# Designing a minibinder against EngB

The target is the probable GTP-binding protein EngB from the Patescibacteria group.

Target sequence: MKIKTAEFIKGIIGTNEIIEDEKPQVAFVGRSNVGKSSVINSLVDRKNLVKSSSIPGKTQQINFFLINGRIYFVDLPGYGFIKISLKRKEKIRRMILWYLFRSEIEFKKVVLIIDAKVGLSEFDKEMLNLLNKNDFPVVLVANKVDKLKKSEVFKKIKVIQEMVGDNIIIPYSAKTKKGQKELLNEIFN

Starting binder: DEDDEEIEERFYEKMSEVLELIDLLKSAGASREETRRVASAAIRAMIEEFEREDEEEERRRRRRR

A model of the two together, with the target as the first chain:
């Protein structure tokens, strides 16, 4: 499957008709600084479609992108240890959980992006457990493998795989596009 | 950080409670749809509880000022 068109539709902070749209949704989730925007941009072969934003004090949004006129890529706000209070980080985590559990409508895929060197955060682990127990279609993307030696990549992926059980993990580099074909296959098939 | 650590711990405690609820439902034979419906309701209830607490804290701060 090739992505030929990708366009931003809207950003939301709460309930909106787009959430209940008939088009399938692919949700992208990850800590700040894992390179989530870079992964999405590499998938759609665009440099700046998805913008990385960590502006302190700015309201975080859930951003919808229409792909090939047929499905939504949904970019959720990043969570993590960047220059915001723990209260604000918690509110972001609440927004993410709210979106993922807002209805009984099935996701086409939930893409959980982690930094291959760092692994899963506590929120990543709890969210993954919750998603798996509810049979969400999850794929993990271990991004930034280009920053590791090949032997380190293998070791890091092995450790992550042991932690997550049967979940599929794709070693990825938005820079070199390693893993792009595998991730497109998981999303569309 | 003092209050920050308590906020974080409480959030994960609530998530743990939802996970336990899901485990109980599955062991009792609940369908996939029933489990998903209850999980969604529990998550929404958790979020509403935190939002009510935030609003109450905001009101107390304004009164003290």
């Amino acid at each position: 499957m090739k992505i030929k068109t990708a366009e931003f539709i809207k950003g939301i902070i709460g309930t909106n008709e787009i959430i209940e749209d008939e088009k399938p949704q692919v949700a992208f989730v990850g800590r700040s600084n894992v390179g989530k925007s870079s992964v999405i941009n590499s998938l759609v072969d665009r440099k700046n479609l998805v913008k990385s934003s960590s502006i302190p004090g700015k309201t975080q949004q859930i951003n919808f992108f229409l792909i090939n006129g047929r499905i939504y890529f949904v970019d959720l706000p990043g969570y993590g240890f960047i220059k915001i209070s723990l209260k604000r980080k918690e509110k972001i985590r609440r927004m993410i959980l709210w979106y993922l559990f807002r209805s009984e409508i099935e996701f086409k895929k939930v893409v959980l992006i982690i930094d291959a060197k760092v692994g899963l955060s506590e929120f990543d682990k709890e969210m993954l457990n919750l998603l798996n127990k509810n049979d969400f279609p999850v794929v993990l993307v271990a991004n930034k493998v280009d920053k590791l030696k090949k032997s380190e990549v293998f070791k890091k992926i092995k450790v992550i795989q042991e932690m997550v059980g049967d979940n599929i993990i794709i070693p990825y580099s938005a820079k070199t596009k390693k893993g792009q074909k595998e991730l497109l296959n998981e999303i569309f098939n | 950080d003092e209050d920050d650590e308590e906020i974080e711990e409480r959030f994960y405690e609530k998530m743990s409670e939802v996970l336990e609820l899901i485990d109980l439902l599955k062991s009792a034979g609940a369908s996939r749809e029933e489990t998903r419906r209850v999980a969604s309701a529990a998550i929404r209830a958790m979020i509403e509880e935190f939002e009510r607490e935030d609003e109450e804290e905001e009101r107390r701060r304004r009164r003290r000022r």

Every structure and outcome here is a computed prediction, and none is a laboratory measurement.

## Across the binder's helices

Step 1. Do the substitutions E8H, Y12K, R32P and D54T together help or hurt binding, compared with the starting design?

Prediction: They hurt greatly. Originally, binder Y12 lies against target E122, F123 and E126, while binder E8, R32 and D54 form salt bridges. The variant cannot be placed reliably, and no single substitution can be blamed.

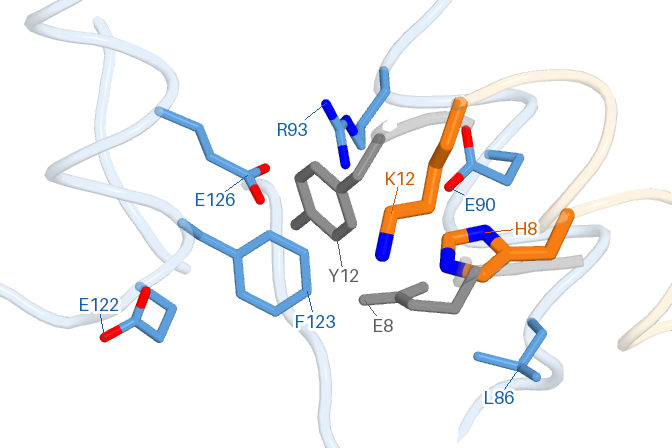
Y12K and E8H near target L86, E90, R93, E122, F123 and E126, with old side chains gray, new ones orange and target residues blue. In every panel, a dashed line is a polar contact in that particular model; the text counts only contacts that most of the models share.

Step 2. Does combining D4L, I22Q, K26E and R44W sacrifice binding strength?

Prediction: Yes, strength drops. Before the change, binder D4 touches target L86, binder I22 and K26 meet target K133, and binder R44 grazes target F101 and R102. The variant's position is uncertain, so its contacts offer no explanation.

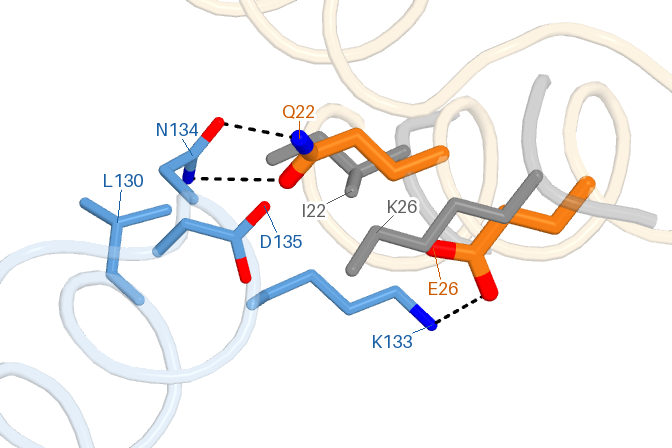
I22Q and K26E near target L130, K133, N134 and D135.

Step 3. Would L19A, in helix 2, disrupt binding?

Prediction: No, it enhances binding. Leucine touches target N129, L130 and K133, whereas alanine keeps only K133. Binder M15 and V18 now reach target L130, and binder K26 pairs with target D135, suggesting that less bulk lets the helix settle better. This variant becomes the parent, the best design so far, on which later steps build.

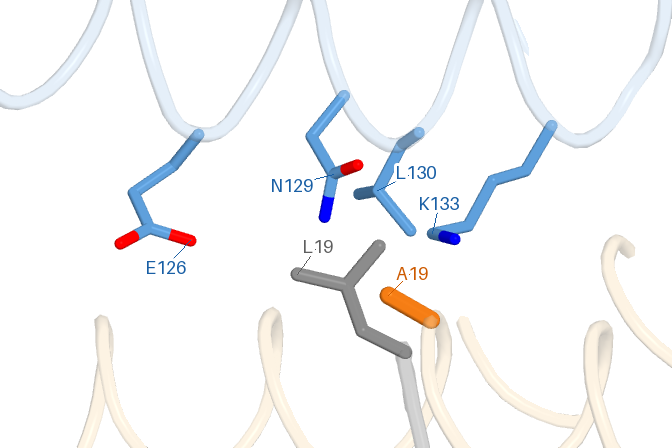
L19A beside target E126, N129, L130 and K133.

Step 4. Where does E8H, in the loop before helix 2, stand relative to the parent?

Prediction: About level. A salt bridge to target R93 gives way to a hydrogen bond from the binder's backbone to target E90, and binder F50 loses contact with E90. The bridge seems dispensable, but without a gain the parent stays.

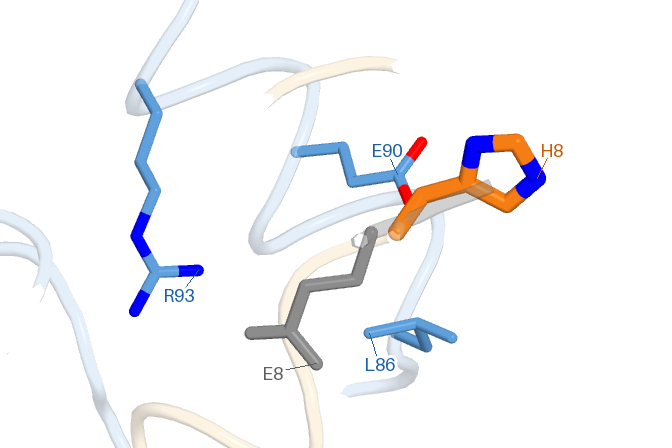
E8H beside target L86, E90 and R93.

## Helix 3 and the target's loops

Step 5. Do R44Q and F50L help or hurt binding?

Prediction: They help. Where arginine only brushes target F101 and R102, glutamine hydrogen-bonds to the F101 backbone, and nearby binder S40 gains a bond to the backbone of target S103. Leucine at 50 keeps the contact with target R94 but not E90. Better backbone bonding is a plausible cause, though neither substitution is tested alone. Both enter the parent.

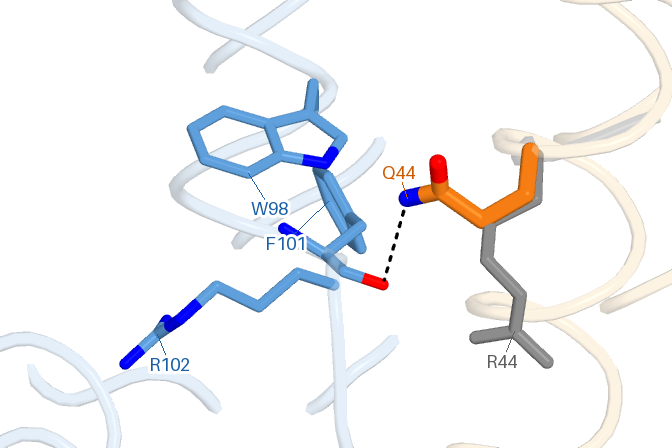
R44Q beside target W98, F101 and R102.

Step 6. Does the set Y12K, R32K, E33R and E51D cost binding strength?

Prediction: Yes, binding weakens. Lysine at 12 loses the tyrosine's packing around target F123, and lysine at 32 loses the salt bridges to target E106 and D135. Binder R33 turns a repulsion with target E104 into a salt bridge, and binder D51 preserves the pairing with target R94, but these apparently cannot compensate.

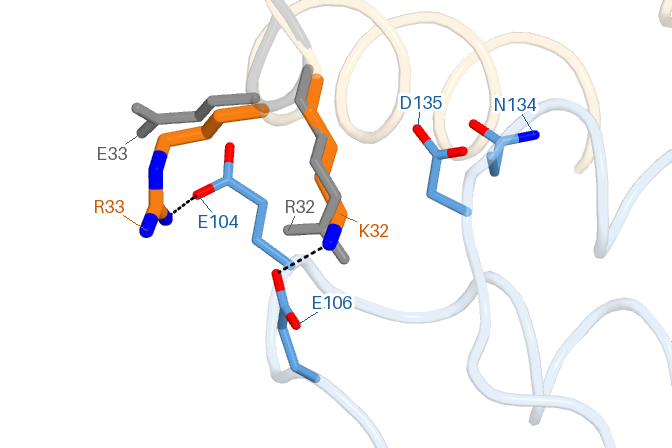
R32K and E33R near target E104, E106, N134 and D135.

Step 7. Would R32K alone disrupt binding?

Prediction: Yes, binding suffers. Arginine pairs with target E106 and D135 and also bonds to the D135 backbone, while lysine retains only E106. Arginine's broad guanidinium group probably spans these acidic loop residues better than a single amine can.

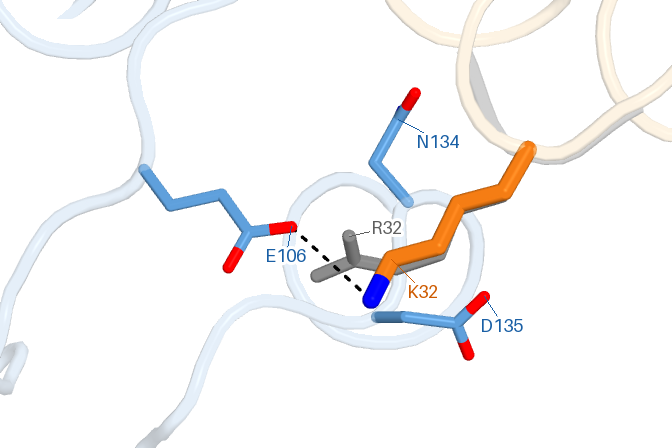
R32K beside target E106, N134 and D135.

## Helices 1 and 2

Step 8. How does D4A, in helix 1, compare with the parent?

Prediction: Roughly even. Alanine rests against target L86 as aspartate does, so this contact seems not to need a charge. The parent keeps D4.

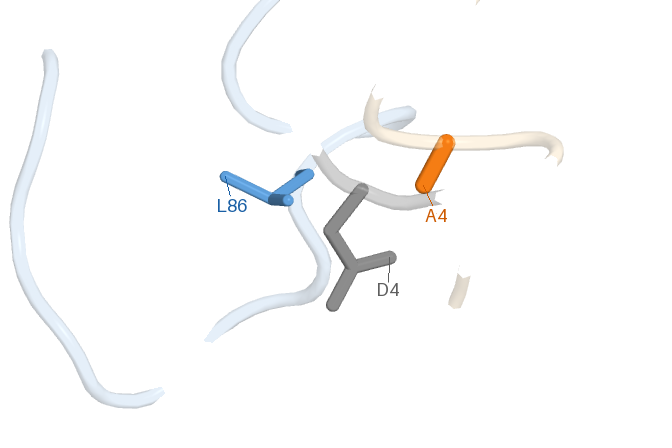
D4A beside target L86.

Step 9. Do E9R, Y12K, A19L and I22V, all in helix 2, help or hurt binding?

Prediction: They hurt badly. Position 9 has no lasting contact either way. Binder K12 only skims target E126, and binder L19 and V22 sit loosely by target K133. Binder F11 also loses target F123, and binder M15 loses target L97. The helix appears to loosen, perhaps through both the missing ring and the restored bulk at 19.

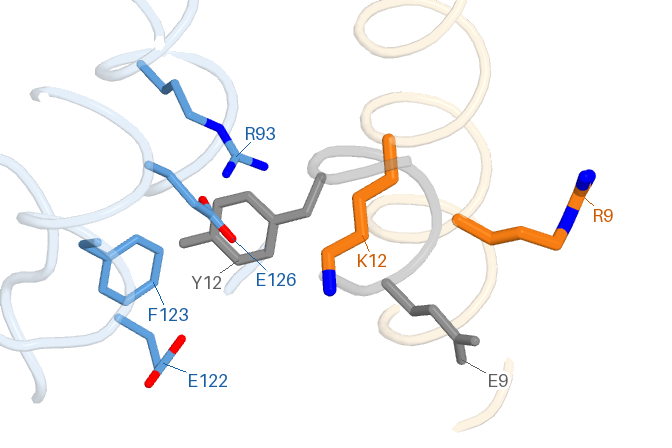
Y12K and E9R with target R93, E122, F123 and E126.

## Around target F101

Step 10. Does S40V, in helix 3, sacrifice binding strength?

Prediction: Yes, a great deal. Serine hydrogen-bonds to the backbone of target F101 and S103, and the valine variant finds no dependable placement. Valine has no hydroxyl, so it probably leaves those backbone groups unsatisfied, and its branch may crowd them.

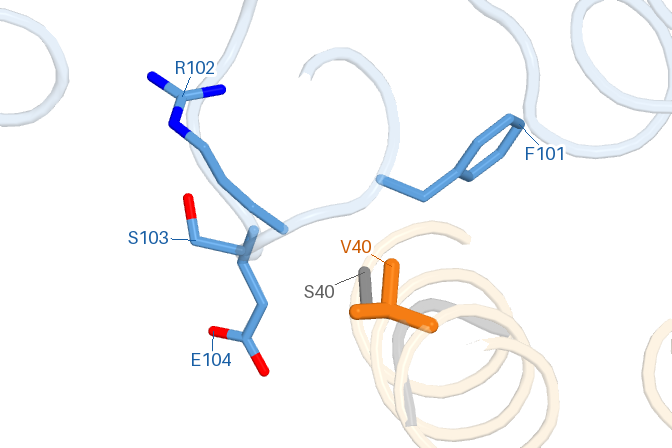
S40V laid onto the parent's pose, with target F101, R102, S103 and E104.

Step 11. Would E8H, R32K, A39S and I43V together disrupt binding?

Prediction: No, binding improves. Alanine at 39 hardly reaches target N134, but serine hydrogen-bonds to it and presses against target F101. Valine at 43 preserves the packing with target L97 and F101. Binder H8 gives up target R93, and binder K32 gives up target D135. Since E8H alone is neutral in an earlier parent and R32K alone is harmful, the gain plausibly comes from A39S, I43V or both. All four are carried forward.

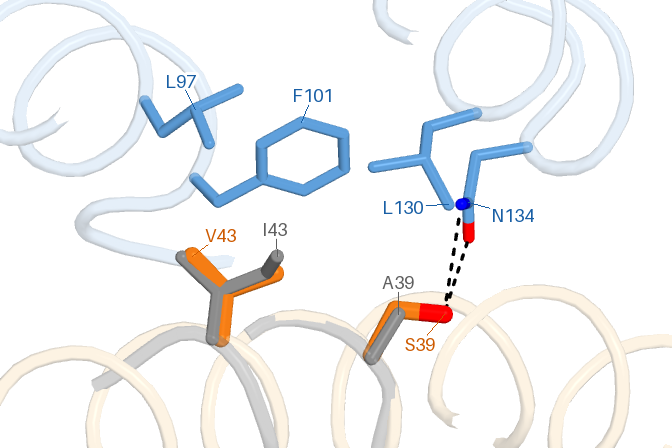
I43V and A39S near target L97, F101, L130 and N134.

## Helix against helix

Step 12. Where does a variant with E5I, E6A, Y12N and I22T stand against the parent?

Prediction: Far behind. Binder A6 loses the salt bridge to target K89, and binder N12 retains only a faint touch on target E126 in place of the ring's broad contact. Binder I5 grazes target L86, and binder T22 still meets target K133. The losses at 6 and 12 are the likeliest causes.

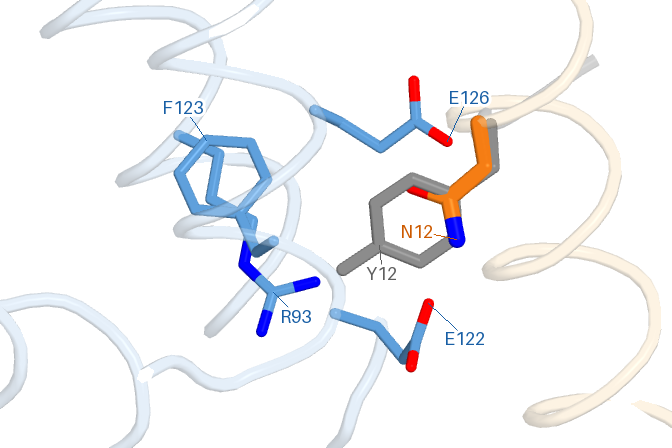
Y12N with target R93, E122, F123 and E126.

Step 13. Do E6A and D54T help or hurt binding?

Prediction: They hurt. Position 6 again loses target K89, while threonine at 54, in helix 3, touches target K87 but forfeits the salt bridges to K87 and R94. Binder E58 picks up K87, apparently too little to offset removing two acids from beside this basic target helix.

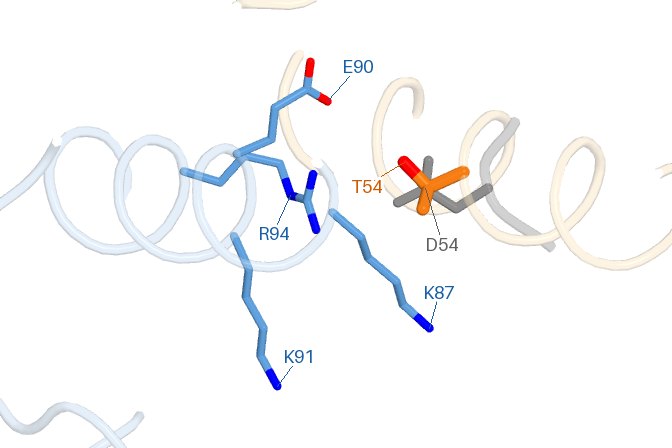
D54T beside target K87, E90, K91 and R94.

Step 14. Does V18I, in helix 2, give up binding strength?

Prediction: No, strength is about preserved. Either side chain lies against target L130, so the extra carbon seems to add little. Binder D54 loses its bridge to target K87 at no evident cost. The parent keeps valine.

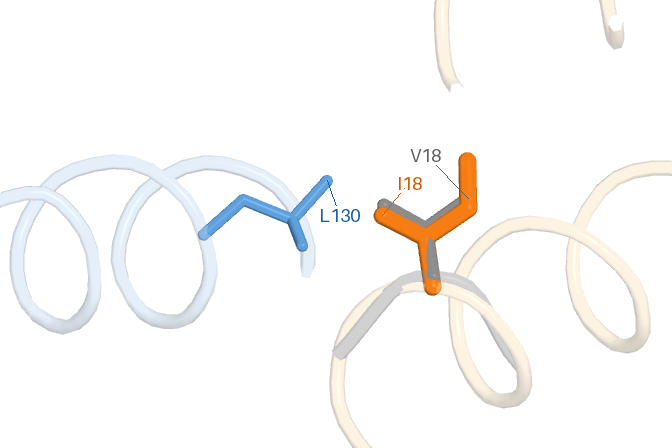
V18I beside target L130.

Step 15. Would D54T alone disrupt binding?

Prediction: No, binding looks undisturbed. Threonine still touches target K87 without the bridges to K87 and R94, and new hydrogen bonds from binder D4 and H8 to target S121 and E90 may compensate. This points to E6A, alone or in combination, as the liability in step 13. The parent is unchanged.

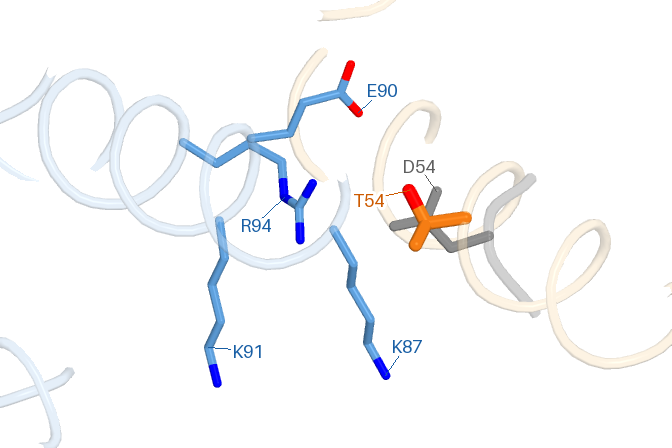
D54T with target K87, E90, K91 and R94.

Step 16. Where do E6V, I7Y, F11Y and S39T leave the binder relative to the parent?

Prediction: A long way behind. Valine at 6 loses target K89, and tyrosine at 7 merely brushes target R93, where isoleucine fits against K89, E90 and R93. Binder Y11 gains hydrogen bonding to target E90, but both it and binder Y12 lose target F123. Binder T39 keeps target F101 and N134, so the damage probably arises among positions 6, 7 and 11.

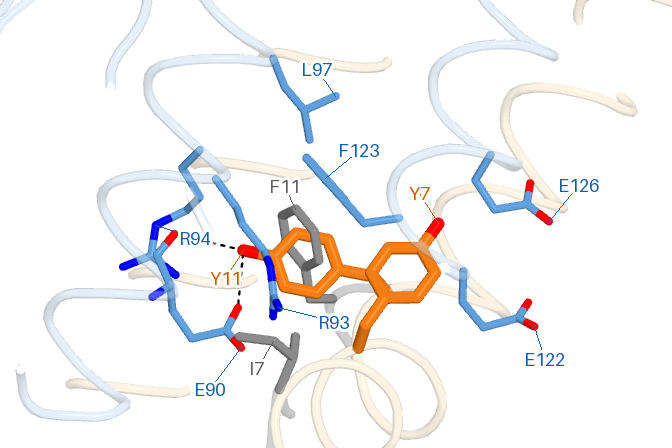
F11Y and I7Y near target E90, R93, R94, L97, E122, F123 and E126.

Step 17. Does I22T, in helix 2, help or hurt binding?

Prediction: Neither. Threonine, branched like isoleucine, maintains the contact with target K133. This suggests that the other substitutions drive the decline in step 12. Isoleucine stays in the parent.

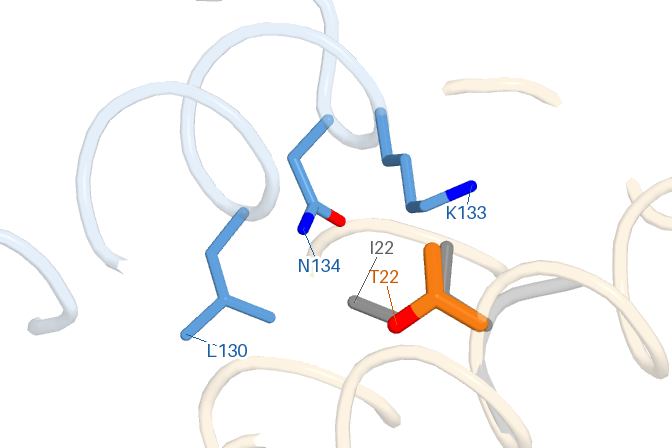
I22T beside target L130, K133 and N134.

Step 18. Does I47E, in helix 3, sacrifice binding strength?

Prediction: Yes, severely. Isoleucine nestles against target R94, L97 and W98, while the glutamate variant has no convincing bound position. Burying a carboxylate against leucine and tryptophan probably costs more than the nearby arginine could repay.

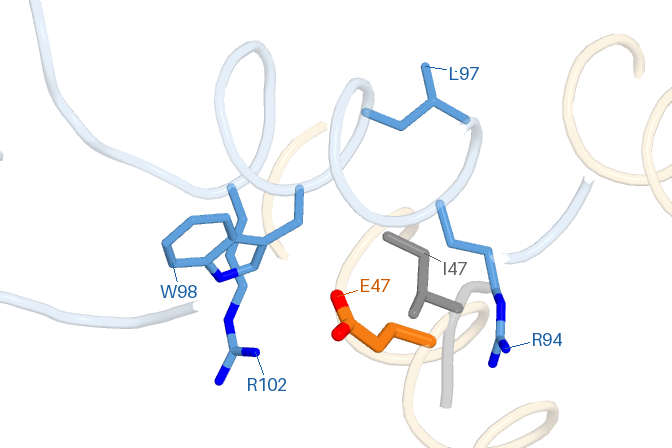
I47E with target R94, L97, W98 and R102.

## What EngB wants from a binder

The best design comes from step 11. It carries E8H, L19A, R32K, A39S, I43V, R44Q and F50L, has a confidently modelled interface, and is predicted to bind far better than the start.

Final binder: DEDDEEIHERFYEKMSEVAELIDLLKSAGASKEETRRVSSAAVQAMIEELEREDEEEERRRRRRR

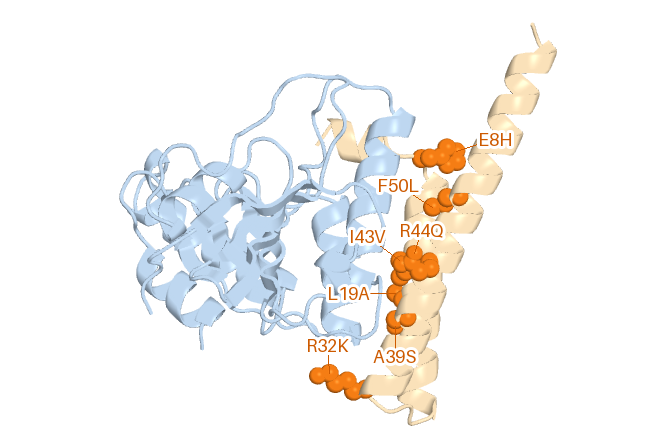
The final complex, with the target pale blue, the binder pale orange and side chains that differ from the start as orange spheres.

The predictions favor a hydrophobic center, with binder F11, Y12, M15, V43 and I47 covering target L97, W98, F101 and F123. They argue against an acid at 47. Every variant lacking Y12 also falls behind, although that residue is never changed alone. At 19, facing target K133, alanine is preferred to leucine.

Beside this center, they favor neutral hydrogen-bonding side chains: binder S40 and Q44 for the target backbone around F101, and binder S39 for target N134. The evidence is most direct at 40, where valine is strongly disfavored.

At the edges, they favor arginine over lysine at 32 for target E106 and D135, even though the best design carries lysine, and probably an acid at 6 for target K89. Other salt bridges seem to matter less, since E8H and D54T are each tolerated, as are D4A, V18I and I22T. Combinations that gain a polar contact while loosening the packing around target F123 are consistently predicted to bind worse.